A binder for the CdiI immunity protein domain-containing protein from Caproicibacter faces a mixed chemical problem. The site spans helices and loops, and its aromatic and aliphatic side chains lie among charged groups and backbone atoms. Covering the oily parts sheds water favorably, but burying a polar group without a partner has a cost.

The target sequence is: MRTLSEKAYLSMFYVIDAYYSVHPTDSVGSLLSDLSPFIFKDSISADPAAYDDFCDCFAKTAKGREVDDVDVGYQAAKSFLQFYNDEFGFELENLIRDFSYEDYKKAYHSLK

The starting binder, a nanobody, is: QVQLVESGGGLVQAGASLRLSCAASGSTLNGRFAQLGWYRQAPGKQRELVAAILVLSDVTNYADSVKGRFTISRDRAKNMVYLQMNSLKPEDTAVYYCNFADTRDEDIEESWGQGTQVTVSS

Predicted structure:
């Protein structure tokens, strides 16, 4: 069974994957390759640091609580994207602006 | 269930090229949050990623050892996945497997082909 942070992370990945399919930029493509959950069995992200960084954002957003709340997941995802935009030179401003709450919610509720 | 069948393997000299094909059937792949990929396993080694492509976005991942030499691609209309392998080295000798992975269930669910042998002689 997935943890709450895994569910929130995968929901973010699905929204970014769908966004890129319509708005392909090099920065979002590079981000997706780092985030891919399909590469390794023992790591949900292809770059293990990516999931660790997301979990830090999730814990801060949830204020240390175990909360199955789509809004917490959505805010954690936006915080993570902002962090990567600001600290690692990913050019994610358009993705962050257009990060769809409705698409996130659909992905979140489609995952077990 | 996605079914995968590989073809295109063989015996070649170092420096040669090969193109592997993988036919996917049993489900439509369009619009899925999933991955198609090529893995390989040499005798006595663990199976390792060679190349992967996200089904929805076509974003790719490559193992460092093949970057610049191998290219993954697909034909969406025919449900085909290809691996163009250029500048082959003896170290590329392995059984190559086509893979499909999907995260809709509780864990990543995978389908594997039966594999195709690639042998690169020096």
């Amino acid at each position: 069974m997935r943890t709450l942070s895994e569910k929130a992370y995968l929901s973010m990945f699905y929204v970014i994957d769908a966004y890129y399919s319509v708005h392909p930029t090099d920065s979002v493509g590079s981000l997706l390759s780092d985030l891919s959950p399909f590469i390794f069995k023992d790591s949900i992200s292809a770059d293990p640091a990516a999931y660790d960084d997301f979990c830090d954002c999730f814990a801060k957003t949830a204020k240390g609580r175990e909360v199955d709340d789509v809004d917490v997941g959505y805010q954690a995802a936006k915080s993570f994207l902002q962090f990567y935009n600001d600290e690692f030179g990913f050019e994610l401003e358009n993705l962050i602006r257009d990060f769809s709450y409705e698409d996130y919610k659909k992905a979140y509720h489609s995952l077990k | 269930q996605v079914q995968l069948v590989e073809s295109g393997g063989g015996l070649v000299q170092a420096g040669a090229s090969l193109r592997l094909s993988c036919a996917a059937s049993g489900s439509t792949l369009n619009g899925r949050f999933a991955q198609l990929g090529w893995y390989r396993q040499a005798p006595g080694k663990q199976r390792e990623l060679v190349a992967a492509i996200l089904v929805l976005s076509d974003v790719t991942n490559y193992a460092d050892s093949v970057k610049g030499r191998f290219t993954i691609s697909r034909d969406r209309a025919k449900n085909m996945v290809y691996l163009q392998m250029n500048s082959l080295k003896p170290e590329d000798t392995a059984v190559y497997y086509c893979n499909f992975a999907d995260t809709r269930d509780e864990d990543i669910e995978e389908s594997w082909g039966q594999g195709t042998q690639v042998t690169v002689s020096s």

Every effect described here comes from scoring a predicted structure, and neither structures nor outcomes have been confirmed by experiment. Residues are numbered sequentially along each chain, without an antibody numbering scheme. Each candidate mutates the best design so far and is compared with it.

The first candidate is Q35A, in the binder's CDR1 loop. Q35 lies against target F38 and hydrogen-bonds to its backbone. Predicted binding is much weaker, and no reliable bound arrangement emerges. Alanine cannot make that hydrogen bond, so the glutamine probably helps fix the target loop in place.

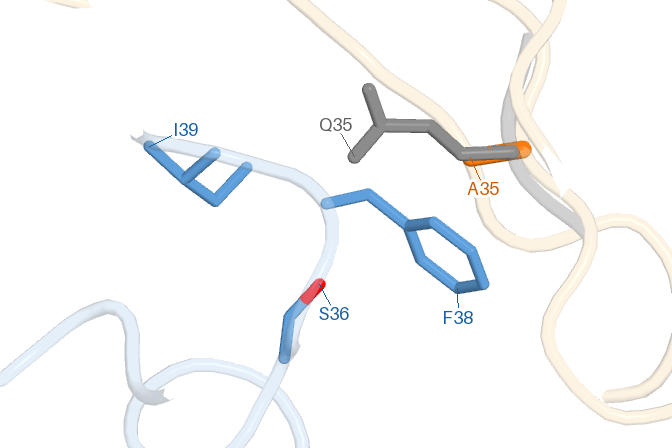
Q35A, overlaid on the earlier pose near target S36, F38 and I39, with the old side chain gray, the new one orange and target residues blue. Here and below, any dashes link polar atoms that lie close in one sampled model; some don't hold up in repeat predictions, and the text doesn't count them.

The next candidate pairs L54I in CDR2 with E106D in CDR3. L54 rests on target F13 and F38, and E106 on target K112. The pair is far inferior by the score, with no dependable placement of the binder. Both mutations conserve chemistry, but isoleucine branches nearer the backbone and aspartate is shorter, so either could spoil the fit.

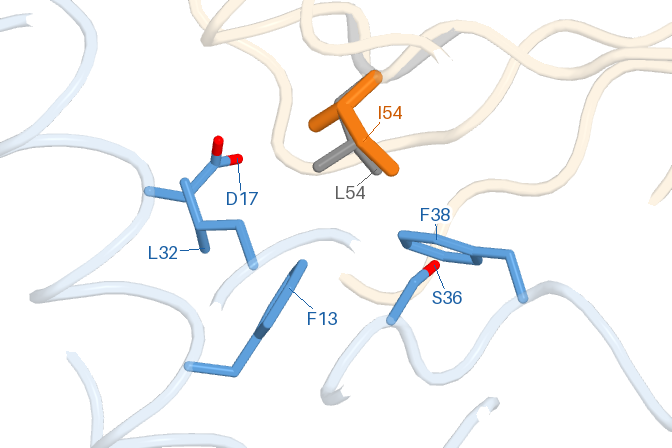
L54I, overlaid on the earlier pose beside target F13, L32 and F38.

A101L enlarges a CDR3 residue that touches target F38. The mutation is predicted to be helpful and is carried forward. L101 still meets F38, presumably covering more of its ring. The loop's contacts also shift: binder R104 gains a backbone hydrogen bond to target R2, a hydrogen bond to target S110 and contact with target Y14, while binder D105 lets go of R2 and binder I108 leaves F38.

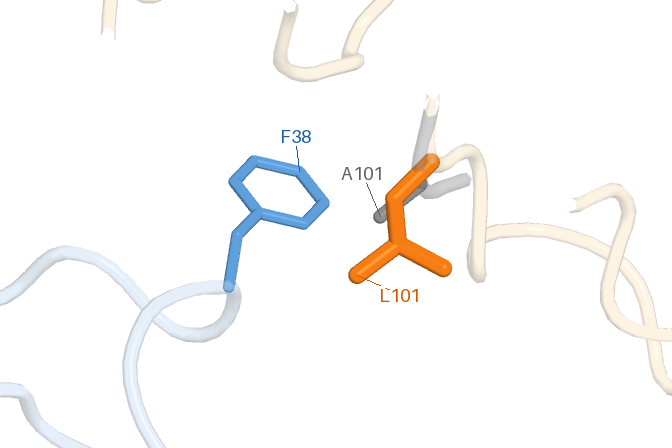
A101L next to target F38.

F33W, A34D and E106W come together. Binder F33 sits on target Y14 and D17, A34 grazes target F38, and E106 meets target K112. The combination is predicted to be very harmful, and the binder finds no convincing position. The tryptophans may be too bulky, or the aspartate may put charge too near an oily patch, but these possibilities cannot be separated.

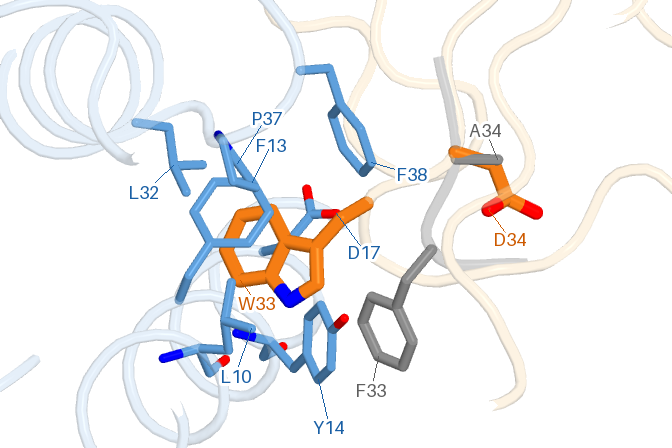
F33W and A34D, overlaid on the earlier pose near target F13, Y14, D17 and F38.

R104S shortens the CDR3 arginine that touches target Y14, bonds to target S110 and uses its backbone to hold target R2. The mutation is predicted to be harmless, with about the same result, and is not adopted. Serine keeps only the Y14 contact. The arginine's hydrogen bonds apparently add little overall, perhaps because water serves those groups equally well.

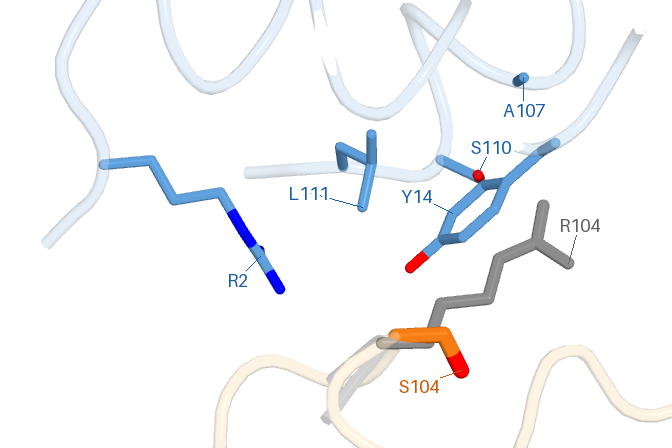
R104S near target R2, Y14 and S110.

Another candidate combines N30D, L56A and V59F. Binder N30 has no lasting contact; in CDR2, L56 covers target D17 and A18, and V59 lies on target Y20, L32 and S33. By the score, it is greatly inferior. D30 stays clear of the target, A56 only brushes target D17 and S21, and F59 adds target G29. Although binder E106 gains contacts with target M1 and R2, binder L49 loses target I39 and binder N61 loses its bond to target S33. Less coverage at 56 and extra bulk at 59 are both plausible causes.

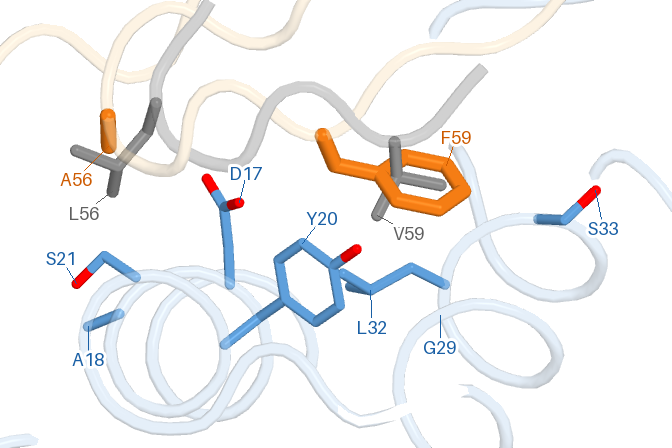
V59F and L56A near target D17, A18, Y20, L32 and S33.

S57D, V59F and T103N are tried next. Binder S57 hydrogen-bonds to target D17 and touches Y20, V59 rests on target Y20, L32 and S33, and the backbone of T103 bonds to target R2. Predicted binding becomes far weaker, and the arrangement of the complex is uncertain. An aspartate facing D17 would replace a hydrogen bond with charge repulsion, though the other mutations may contribute.

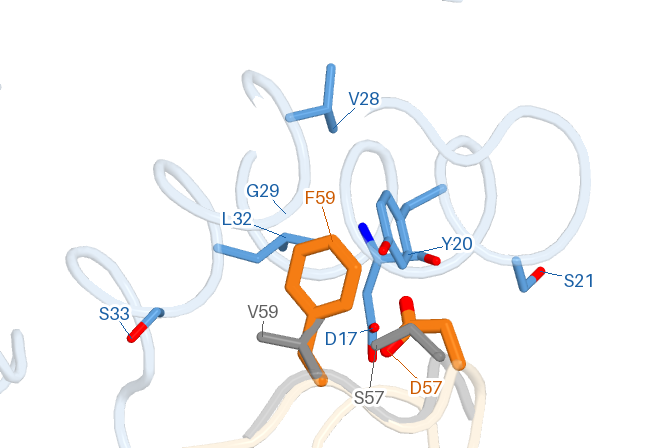
V59F and S57D, overlaid on the earlier pose near target D17, Y20, L32 and S33.

L56V and V59I shorten the side chain on target D17 and A18 and lengthen the one on target Y20, L32 and S33. Together they are predicted to be strongly harmful. V56 retains only D17, while I59 adds target G29. Binder N61 slips off target S33, and binder R104 off target Y14 and S110. Small changes in CDR2 may therefore shift how the whole binder sits.

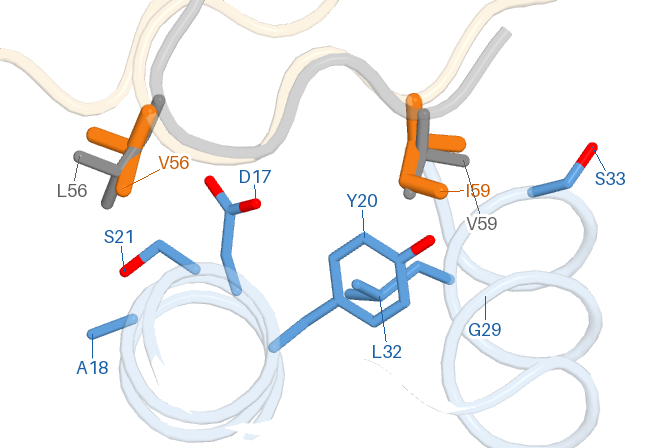
V59I and L56V near target D17, A18, Y20 and L32.

The following candidate carries F33N, T103S and R104K. Binder F33 contacts target Y14 and D17, T103 and R104 bond through their backbones to target R2, and R104 also reaches target Y14 and S110. This design is inferior by the score. N33 keeps only Y14, S103 preserves its bond, and K104 scarcely reaches R2. Since serine could replace R104 at no evident cost, the missing ring at 33 is a reasonable suspect, though not an isolated one.

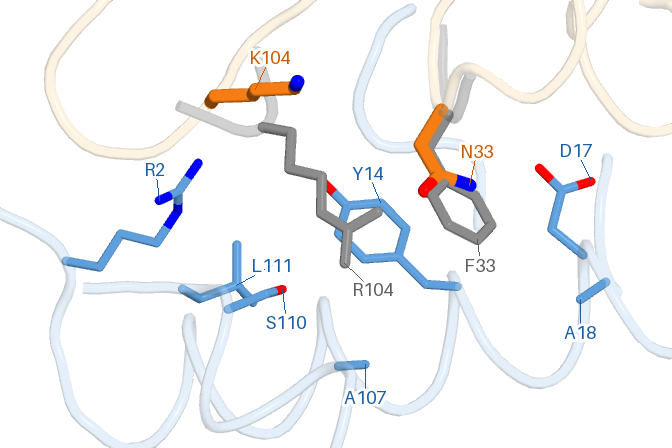
R104K and F33N near target R2, Y14, D17 and S110.

L56M and R104Y alter the leucine on target D17 and A18 and the arginine on target R2, Y14 and S110. Predicted binding is stronger, and both mutations enter the best design so far. M56 keeps the leucine's contacts. Y104 keeps the backbone bond to R2 and lies against target Y14, S110 and L111. Broader nonpolar coverage by the ring could explain the gain, as could methionine's flexibility.

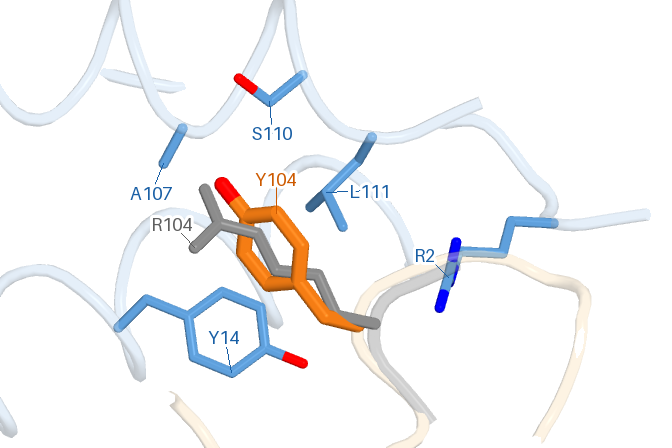
R104Y near target Y14, S110 and L111.

Q35A is now made in this background, where the glutamine still touches target F38 and bonds to its backbone. Here the mutation is predicted to be very harmful. A35 touches F38 without the hydrogen bond, and binder F33 moves from target A18 toward F13 and F38. Large losses in two backgrounds suggest that mere contact cannot replace the glutamine's amide.

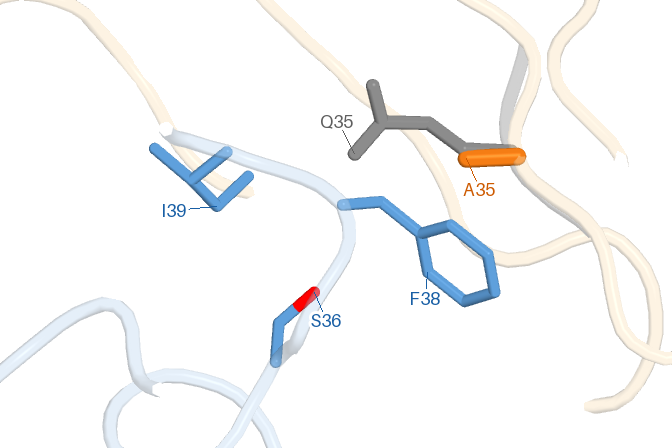
Q35A beside target S36, F38 and I39.

M56I, T103L and Y104S follow. Binder M56 lies on target D17 and A18, T103 and Y104 make backbone bonds to target R2, and Y104 covers target Y14, S110 and L111. The candidate is superior by the score, so all three are kept. I56 meets target Y14 and D17, L103 adds target P37 and F38 while holding R2, and S104 forms a backbone-to-backbone bond with target K112. Binder F33 trades target D17 and A18 for L10, F13 and F38. The interface seems to settle into better nonpolar packing, but no single mutation can take the credit.

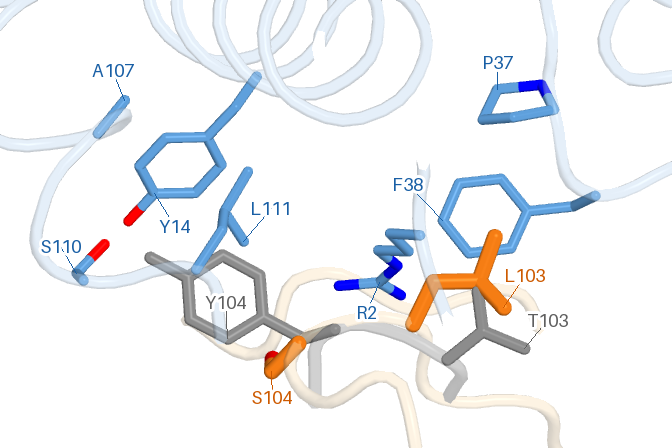
Y104S and T103L near target R2, Y14, P37 and F38.

Next come F33Y, T60I and D105P. Binder F33 is surrounded by target L10, F13, Y14, F38 and L111, T60 skims target S33, and the backbone of D105 bonds to target R2. The set leaves predicted binding much weaker. Y33 lies on target Y14, D17 and A18, I60 still only skims S33, and P105 hardly meets R2. Binder S104 and E106 also lose bonds, to target K112 and R2 respectively. The tyrosine hydroxyl may be unwelcome in the oily cluster, while proline lacks a backbone NH and may reshape CDR3.

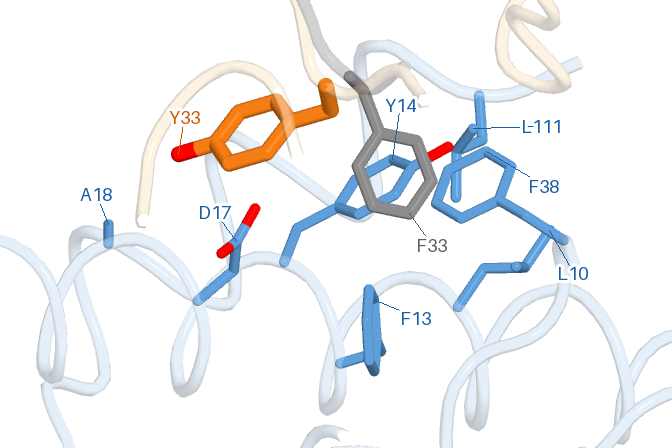
F33Y among target L10, F13, Y14, D17 and F38.

I56P changes only the residue lying on target Y14 and D17. It is far inferior by the score and yields no trustworthy bound structure. Proline offers less reach and restricts the backbone, so it may distort CDR2 just beside binder S57.

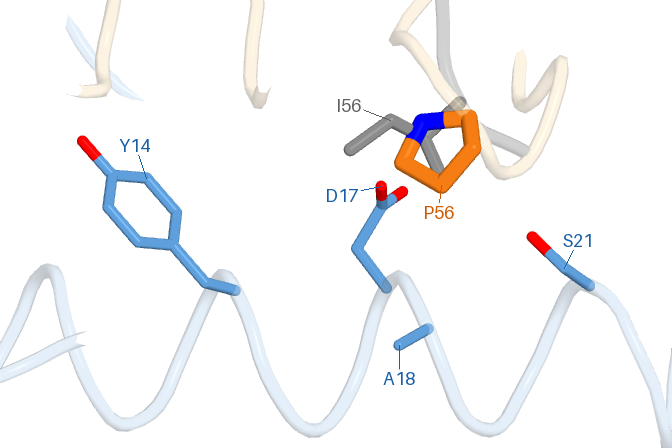
I56P, overlaid on the earlier pose near target Y14, D17 and A18.

I56E and S57G change neighbors in CDR2. I56 touches target Y14 and D17, while S57 contacts target Y20 and bonds to D17 through both side chain and backbone. The predicted harm is large. E56 touches only D17, G57 keeps only the backbone bond, and binder N61 loses its bond to target S33. Placing an acid beside D17 while removing its hydroxyl partner probably makes that aspartate costly to cover.

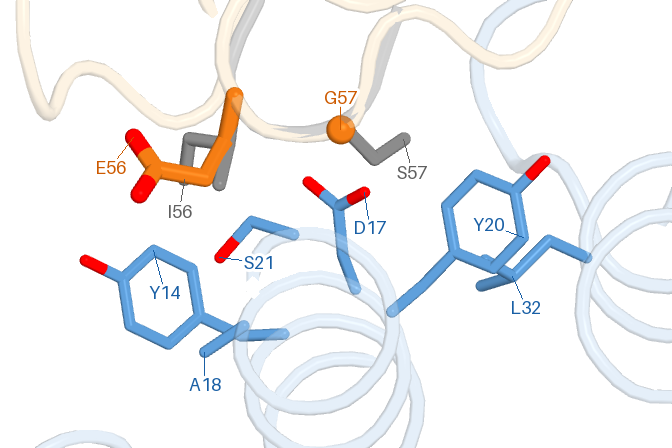
S57G and I56E near target Y14, D17 and Y20.

L103F puts a ring where leucine rests on target P37 and F38 and bonds through its backbone to target R2. Predicted binding is far weaker. F103 keeps those contacts, but binder F33 and Q35 both lose target F38, including the glutamine's hydrogen bond. New contacts, such as binder L49 with target F40 and binder I108 with F38, do not compensate. The larger ring probably dislodges F38 from its other partners.

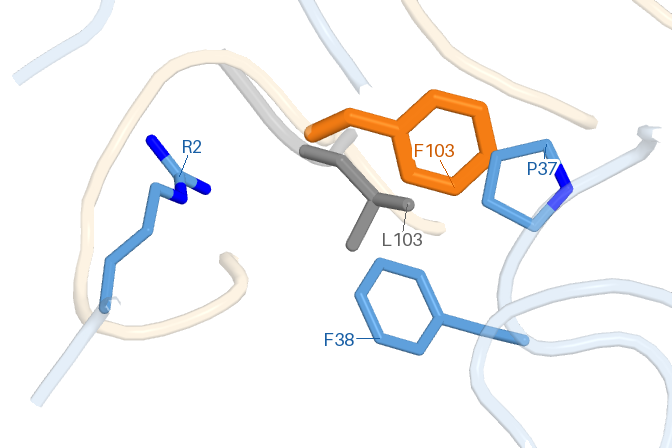
L103F beside target R2, P37 and F38.

The best design overall carries L56I, A101L, T103L and R104S. It is far superior to the start by the score, and its interface is predicted with confidence.

Its sequence is: QVQLVESGGGLVQAGASLRLSCAASGSTLNGRFAQLGWYRQAPGKQRELVAAILVISDVTNYADSVKGRFTISRDRAKNMVYLQMNSLKPEDTAVYYCNFLDLSDEDIEESWGQGTQVTVSS

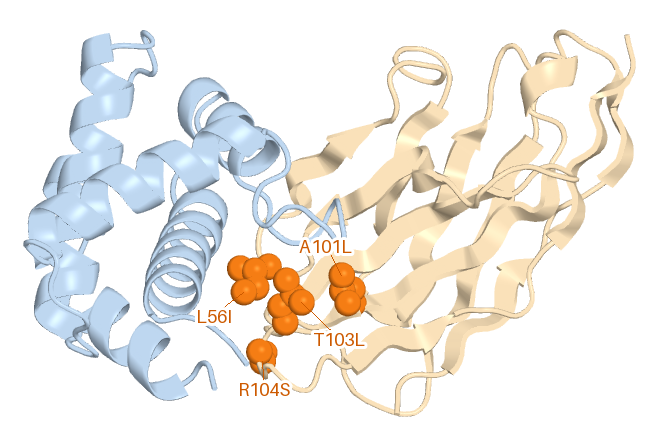
The final complex, with the target pale blue, the binder pale orange and side chains that differ from the start as orange spheres.

The predictions favor a binder that encloses target F38 with closely fitted nonpolar side chains: phenylalanine at 33 and leucines at 54, 101 and 103, with Q35 bonding to the target backbone. Single mutations give the clearest support to Q35, to leucine over alanine at 101, and to leucine over phenylalanine at 103.

Along the target helices, they favor a sizable nonpolar residue at binder position 56, serine at 57 to pair with target D17, and valine at 59 against target Y20 and L32. In CDR3, positions 103 to 106 hold target R2 and K112 largely through backbone bonds, and the side chain at 104 can vary.

The clearest things to avoid are removing the amide at 35, proline at 56 and a ring at 103. Acids facing target D17, larger residues at 59, replacements for binder F33 and proline at 105 also look unfavorable, although that evidence comes only from combined mutations.